Side-chain replacements in a nanobody against a bacterial cytidyltransferase-related enzyme

The target was a bacterial cytidyltransferase-related enzyme, with this sequence: MTTAITFGAFDLLHYGHLRLLARMAEMASHVIVGLATDEVIMACGKAAPFYRFEIRQEMLLHTCYVNQVLRHGSAIDGGGRVKIIQEKIDFVQSHQVNLVVMGSDWRGEYDFLKPYCDVCYLERTPDISTTKIKQQLSGAVMAD

The starting nanobody, numbered sequentially along its chain, was: EVQLVESGGGLVQAGGSLRLSCVASGIAVSELAGAWYRQPPGNERDWVATIVGSIIAYADSVKGRFTVSRDNAKNTLYLQMNSLEPEDTATYYCWDFFRRIWGQGTLVTVSS

Backbone model:
């Protein structure tokens, strides 16, 4: 049995997310998403996610690709970013993860997990992101 | 603006030692999710070591020979490289995971 994990916000779930998850499901029999909490997302200086954690979790579990979602985010304080990195290591170890899969825009950045498991970067689907969708929707509303 | 500046590279004979420095500006070094990478001539960047809070990890190829550390008073990350081998020849980069920023690199050449 092979267990794989990916990390992210997965806000406004789109076909780029689904393609990544589908490829993970081809590589592993158990697919985990370390899903960033709303608090973690906002602590990085970003606006609140469009969908709250529970909705993002629900959408992921309905994809037929995702077997498990882990709440990724301890309480955020002056050391919260350090705890987030430690939590990734803890998840990999506690869930016996064999493979971490990230999109290629993260290439190299998750290599600190290599002492614990394999790390793979998959080519992203071009021209799609949650940020781009939000921008296009804002423009479309103004045009209507 | 956050910047990372590496220094301390140079030419060293096999078996020798060097200490690389990465001076942070615009951010306290204790807040970095810091790492060292290296790029051998004609190759891609390889991960070397990570230091984030109390977490320290090393690539297998350098474990036991390289040591990462942090000096908060000098706002600097260090990479102490001992028992250097010709295969360690590369440009060494300091990196921060959260901001996804690189330093400009410092060249280390290990001669036999």
């Amino acid at each position: 049995m092979t267990t794989a994990i990916t990390f992210g916000a997965f806000d406004l779930l789109h076909y780029g997310h689904l393609r990544l998850l589908a490829r993970m499901a081809e590589m592993a029999s158990h697919v985990i998403v370390g899903l960033a909490t709303d608090e973690v997302i906002m602590a990085c200086g970003k606006a609140a996610p469009f969908y709250r954690f529970e909705i993002r979790q629900e959408m992921l579990l309905h994809t037929c690709y995702v077997n498990q979602v882990l709440r990724h985010g301890s309480a955020i304080d002056g050391g919260g970013r350090v705890k987030i990195i430690q939590e990734k290591i803890d998840f990999v170890q506690s869930h016996q993860v064999n493979l971490v899969v990230m999109g290629s825009d993260w290439r190299g950045e998750y290599d600190f997990l290599k002492p614990y498991c394999d790390v793979c970067y998959l080519e992203r689907t071009p021209d799609i992101s949650t940020t781009k969708i939000k921008q296009q929707l804002s423009g479309a509303v103004m045009a209507d | 603006e956050v910047q990372l500046v590496e220094s301390g590279g140079g030419l060293v004979q096999a078996g020798g030692s060097l200490r690389l420095s990465c001076v942070a500006s615009g951010i306290a070094v204790s807040e970095l999710a810091g790492a060292w990478y290296r790029q051998p001539p004609g190759n891609e960047r390889d991960w070397v070591a990570t230091i984030v809070g109390s977490i320290i990890a090393y690539a297998d190829s350098v474990k036991g020979r390289f040591t990462v550390s942090r000096d908060n008073a000098k706002n600097t990350l260090y990479l102490q490289m001992n028992s250097l081998e010709p295969e360690d020849t590369a440009t060494y980069y300091c990196w921060d995971f959260f901001r996804r920023i690189w330093g400009q690199g410092t060249l280390v050449t290990v001669s036999s």

All structures and binding outcomes described here were computed, not measured.

The first round put tyrosine in place of Trp95 and methionine in place of Phe98, both in the binder's CDR3, and came out behind in the prediction. Trp95 had rested against the target's Glu109, and Phe98 against its Arg81 and Ile85. The variant could not be placed reliably on the target, so its contacts were unknown. Shrinking one ring and removing another may have cost packing, and the starting design remained the parent sequence.

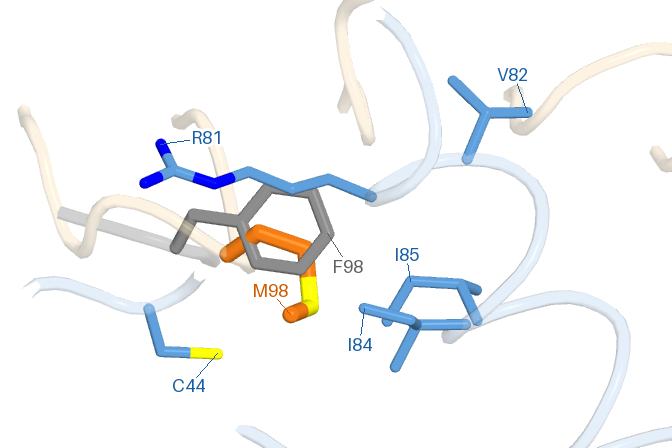
Methionine in place of Phe98 near Arg81, Ile84 and Ile85, with the old side chain gray, the new one orange and target residues blue. Only one of the repeated predictions is pictured each time, with dashes for its possible hydrogen bonds; the description keeps to bonds found in a majority of the models.

The second round combined isoleucine in place of Ala57 in CDR2 with histidine in place of Phe97 and tyrosine in place of Arg100 in CDR3. It was predicted to be deleterious. Ala57 had only grazed the target's Pro115, but Phe97 had packed against Ile85, Lys88, Glu109, Tyr110 and Phe112. Arg100 had lain against Trp106, formed a salt bridge with Glu109 and hydrogen-bonded to the backbone of Asp105. No dependable pose emerged, and the three effects could not be separated.

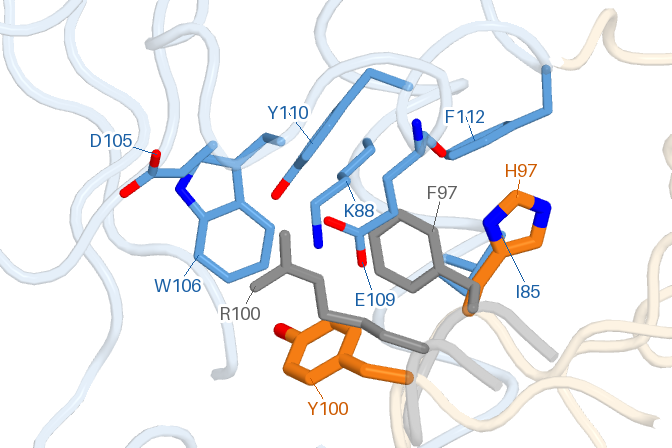
Histidine in place of Phe97 and tyrosine in place of Arg100, with target Ile85, Trp106, Glu109 and Phe112.

Glutamate in place of the binder's Arg100, tried alone in the third round, was predicted to diminish binding. The pose was again uncertain, but charge offered a likely explanation: a side chain that had paired with the target's Glu109 had given way to one that would repel it.

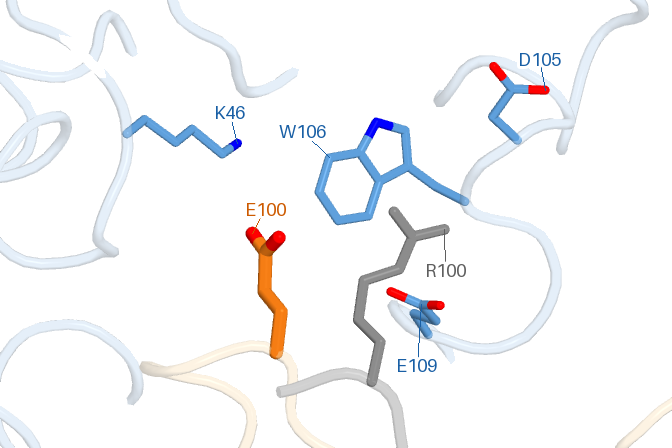
Glutamate in place of Arg100, near target Asp105, Trp106 and Glu109.

In the fourth round, tyrosine in place of Phe97 and isoleucine in place of Arg100 came out ahead in the prediction. Tyr97 kept contact with the target's Ile85, Glu109 and Phe112, while Ile100 merely packed against Glu109. Elsewhere, the binder's Ile27 reached Arg81 and its framework Tyr37 gained a hydrogen bond to Asp111, although its Trp47 and Thr50 left Phe112. The new contacts may have offset the losses, and the salt bridge was evidently dispensable in this setting. This variant became the parent sequence.

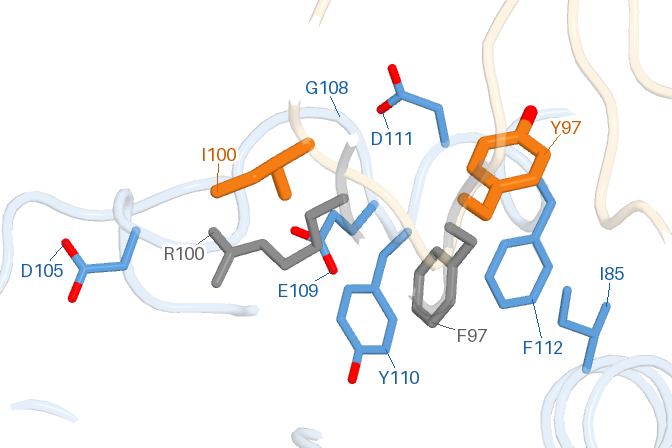
Tyrosine in place of Phe97 and isoleucine in place of Arg100, with target Ile85, Glu109, Asp111 and Phe112.

The fifth round introduced valine in place of Ala57, histidine in place of Tyr97 and arginine in place of Ile100, a combination predicted to boost binding. Val57 reached the target's Tyr116 as well as Pro115. His97 still packed on Ile85 and Phe112 and added a hydrogen bond to the backbone of Glu109, while Arg100 recovered the salt bridge and the contact with Trp106. The pose shifted, bringing the binder's Ala33 onto Ile85 and returning Trp47 and Thr50 to Phe112, at the cost of the previous round's gains at Ile27 and Tyr37. Histidine had also been part of the second round, so its value perhaps depended on its neighbors. All three replacements were carried forward.

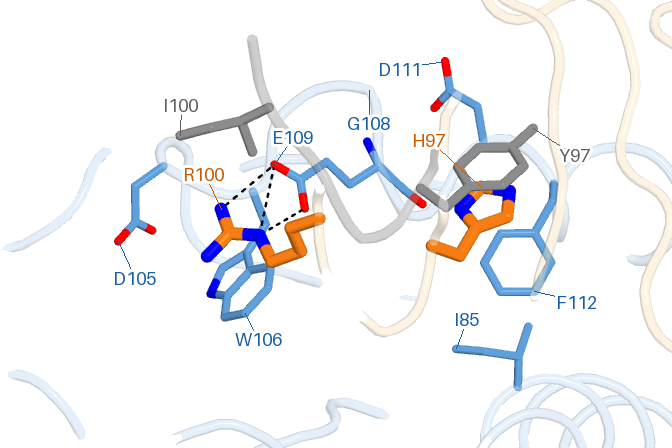
Histidine in place of Tyr97 and arginine in place of Ile100, with target Ile85, Trp106, Glu109 and Phe112.

Proline in place of Val52 in CDR2 and aspartate in place of Arg100 made up the sixth round, which fell far behind in the prediction. Val52 had packed against the target's helical Val82, Ile85 and Gln86, with a backbone hydrogen bond to Gln86. Proline, which lacks a backbone NH, held no lasting contact. Asp100 brought a negative charge close to Glu109, and the binder's His97 lost its hydrogen bond. Either replacement could have done harm, and new contacts at the binder's Tyr37 and Ile55 apparently did not compensate.

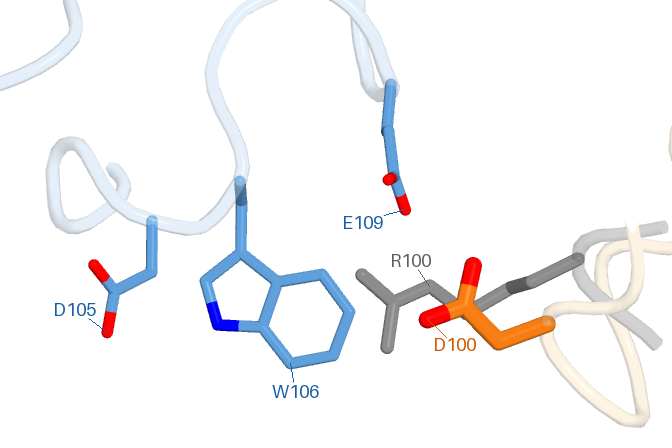
Aspartate in place of Arg100, near target Asp105, Trp106 and Glu109.

The seventh round placed phenylalanine in place of Leu32 in CDR1, glycine in place of Arg99 and tryptophan in place of Arg100. Together they were predicted to be strongly deleterious. Leu32 had scarcely reached the target's Val82, and Arg99 had sat close to the similarly charged Arg81. With no reliable pose, the cause stayed open. Glycine may have loosened CDR3, and tryptophan could not have kept the salt bridge to Glu109.

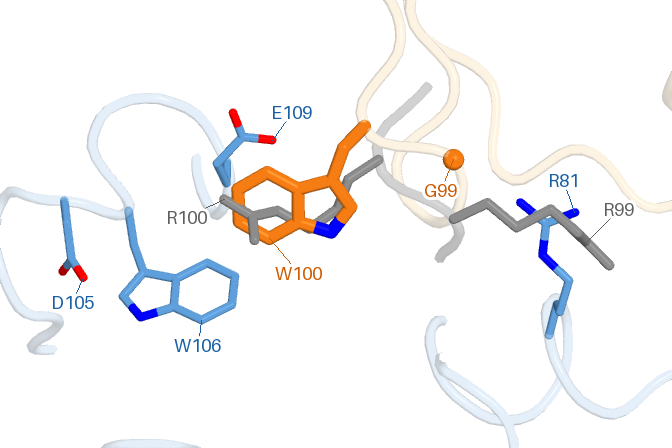
Tryptophan in place of Arg100 and glycine in place of Arg99, with target Arg81, Trp106 and Glu109.

For the eighth round, alanine in place of Ser54 in CDR2 and methionine in place of Arg100 were predicted to diminish binding greatly. The variant had no trustworthy pose. Ser54 had only brushed the target's Gln86, which made the loss of Arg100's charge the more obvious suspect. Still, uncharged isoleucine had been tolerated there alongside Tyr97, and the serine's role was never tested alone.

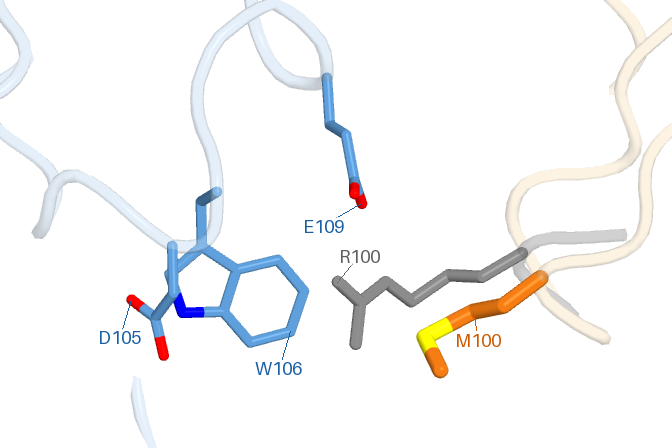
Methionine in place of Arg100, laid onto the parent sequence's pose, near target Asp105, Trp106 and Glu109.

The ninth round tried leucine in place of the binder's Val52, and this was predicted to be beneficial. Leucine touched the same target residues, Val82, Ile85 and Gln86, and kept the backbone hydrogen bond. The contacts alone therefore did not explain the gain, though a longer aliphatic side chain may have fitted this largely nonpolar helix face more snugly. Leu52 joined the parent sequence.

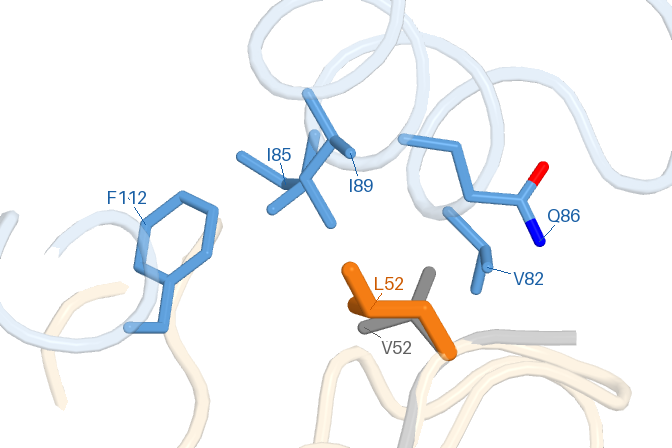
Leucine in place of Val52, with target Val82, Ile85, Gln86, Ile89 and Phe112.

With isoleucine in place of Thr50 in CDR2 and glutamine in place of Phe98, the tenth round came out far behind in the prediction. Thr50 had touched the target's Phe112, and Phe98 had by then settled among Cys44, Arg81, Ile84 and Ile85. No convincing pose was found. A polar amide probably suited that mostly hydrophobic patch poorly, although crowding by the larger Ile50 was also possible.

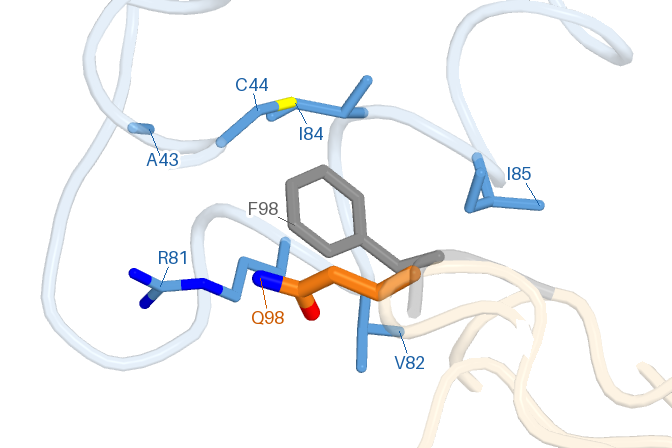
Glutamine in place of Phe98, laid onto the parent sequence's pose, with target Cys44, Arg81, Ile84 and Ile85.

The eleventh round paired methionine in place of Ala33 in CDR1 with aspartate in place of Phe98, and was predicted to be highly deleterious. Met33 reached the target's Phe112 in addition to Ile85, and Asp98 formed a salt bridge with Arg81. However, the ring's packing vanished, the pose moved, and the binder's Leu52 lost both its packing and its hydrogen bond at Gln86. The new charge pair seemed a poor exchange for those contacts.

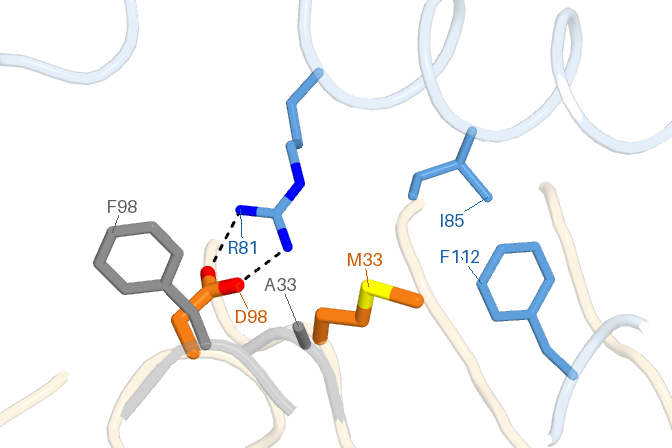
Aspartate in place of Phe98 and methionine in place of Ala33, with the old binder laid onto the new pose beside target Arg81, Ile85 and Phe112.

In the twelfth round, valine in place of Ile55 in CDR2 and asparagine in place of Phe98 were predicted to diminish binding sharply. The shorter Val55 no longer held the target's Gln86. Asn98 touched Arg81 and hydrogen-bonded to its backbone, but gave up Cys44, Ile84 and Ile85, and the binder's His97 lost its hydrogen bond. Once more, a polar contact at position 98 apparently failed to make up for lost packing.

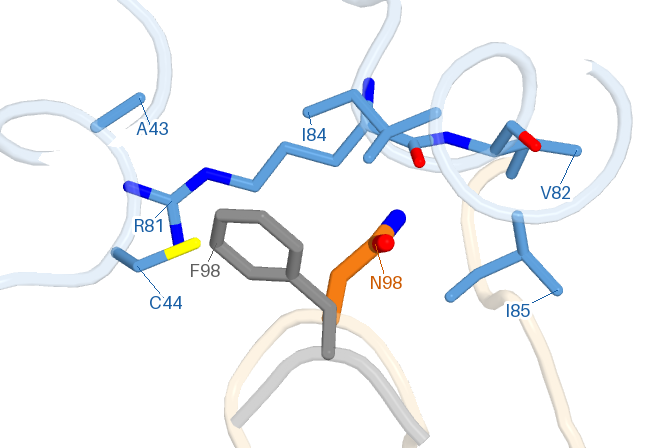
Asparagine in place of Phe98, with target Cys44, Arg81, Ile84 and Ile85.

Tyrosine in place of Phe98 and tyrosine in place of Arg100, the thirteenth round, finished far behind in the prediction. The pose could not be established. Position 98 stayed aromatic, but its added hydroxyl may have fitted badly near the target's Cys44 and Ile84, while position 100 lost the charge that had paired with Glu109.

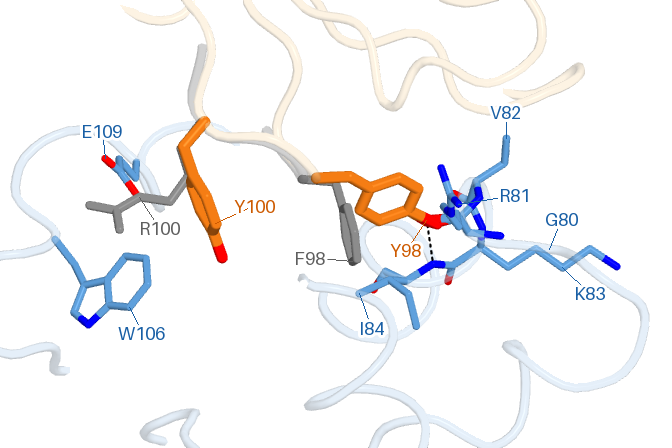
Tyrosine in place of both Phe98 and Arg100, with target Arg81, Ile84, Trp106 and Glu109.

The fourteenth round tested serine in place of the binder's Arg99, which was predicted to boost binding. Arginine had held a positive charge near the target's Arg81, whereas the small, neutral serine hardly touched it. The binder's Ile27 regained contact with Arg81, though Ile55 left Gln86 and Phe98 left Ile85. Relief of charge repulsion was the likeliest explanation, and Ser99 was kept in the parent sequence.

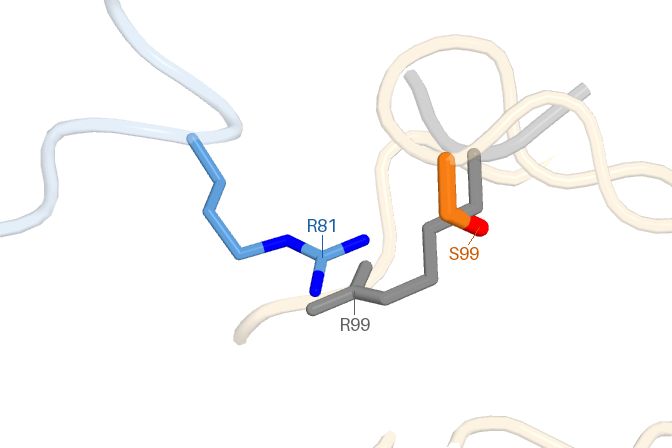
Serine in place of Arg99, beside target Arg81.

The fifteenth round brought lysine in place of Trp95, phenylalanine in place of His97 and tryptophan in place of Ser99, and came out behind in the prediction. Lys95 added a salt bridge with the target's Glu109, Trp99 packed on Arg81, and Phe97 lay against Ile85, Glu109 and Phe112. These gains left the outcome hard to explain. Losing the histidine's hydrogen bond or the broad Trp95 ring may have outweighed them.

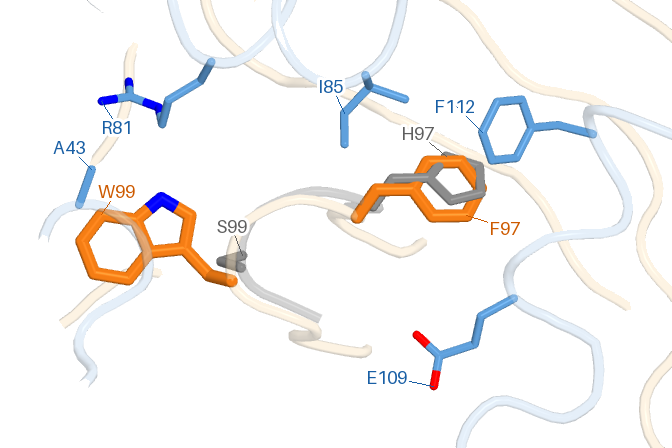
Phenylalanine in place of His97 and tryptophan in place of Ser99, with target Arg81, Ile85, Glu109 and Phe112.

In the sixteenth round, tyrosine in place of the binder's Arg100 was predicted to be deleterious. The ring kept the contact with the target's Trp106, and the binder's Ile55 returned to Gln86, but the salt bridge with Glu109 disappeared. Since this replacement was made alone, it suggested that the charge pair mattered in this parent sequence.

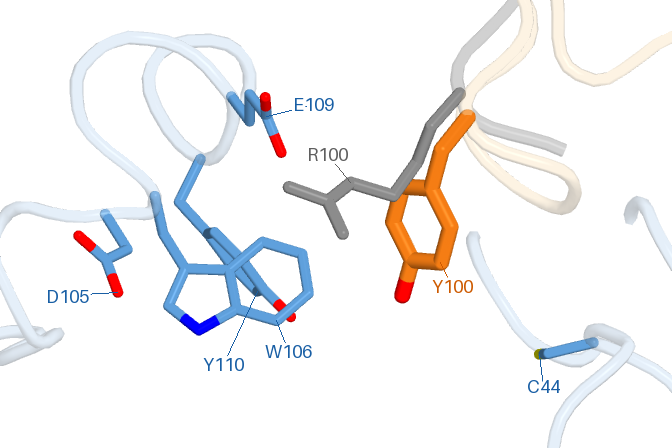
Tyrosine in place of Arg100, near target Asp105, Trp106 and Glu109.

The best design was the one from the fourteenth round, which came out far ahead of the start in the prediction and had a confidently modelled interface. It differed from the start at Leu52, Val57, His97 and Ser99: EVQLVESGGGLVQAGGSLRLSCVASGIAVSELAGAWYRQPPGNERDWVATILGSIIVYADSVKGRFTVSRDNAKNTLYLQMNSLEPEDTATYYCWDHFSRIWGQGTLVTVSS

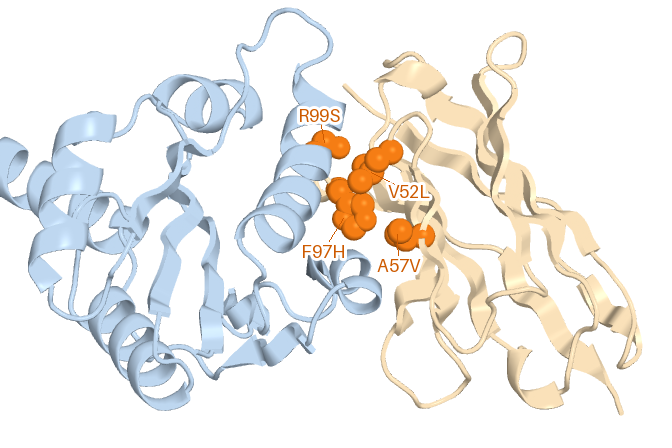
The whole final complex, with the target pale blue, the binder pale orange and side chains that differ from the start as orange spheres.

Overall, the predictions favored nonpolar packing on the target's helices, supported by a few polar contacts. In the best design, the binder's Leu52 lay against Ile85, Gln86 and Phe112, and Val57 against Pro115 and Tyr116. Phe98 covered Ala43, Cys44, Arg81 and Ile84, and every variant lacking it came out behind, though each also carried another replacement. The binder's Ala33, Thr50 and framework Trp47 added packing around Ile85 and Phe112, while Tyr37 hydrogen-bonded to the backbone of Gly108.

Around the target's Glu109, the predictions favored Trp95 for packing, His97 for a hydrogen bond to the backbone and Arg100 for a salt bridge, although tyrosine at 97 with isoleucine at 100 had also been workable. Near the target's Arg81, which paired with the binder's Asp96, they favored a small neutral serine at 99. They argued against acidic or aromatic residues at 100, a positive charge at 99 and, less certainly, proline at 52 or polar side chains at 98.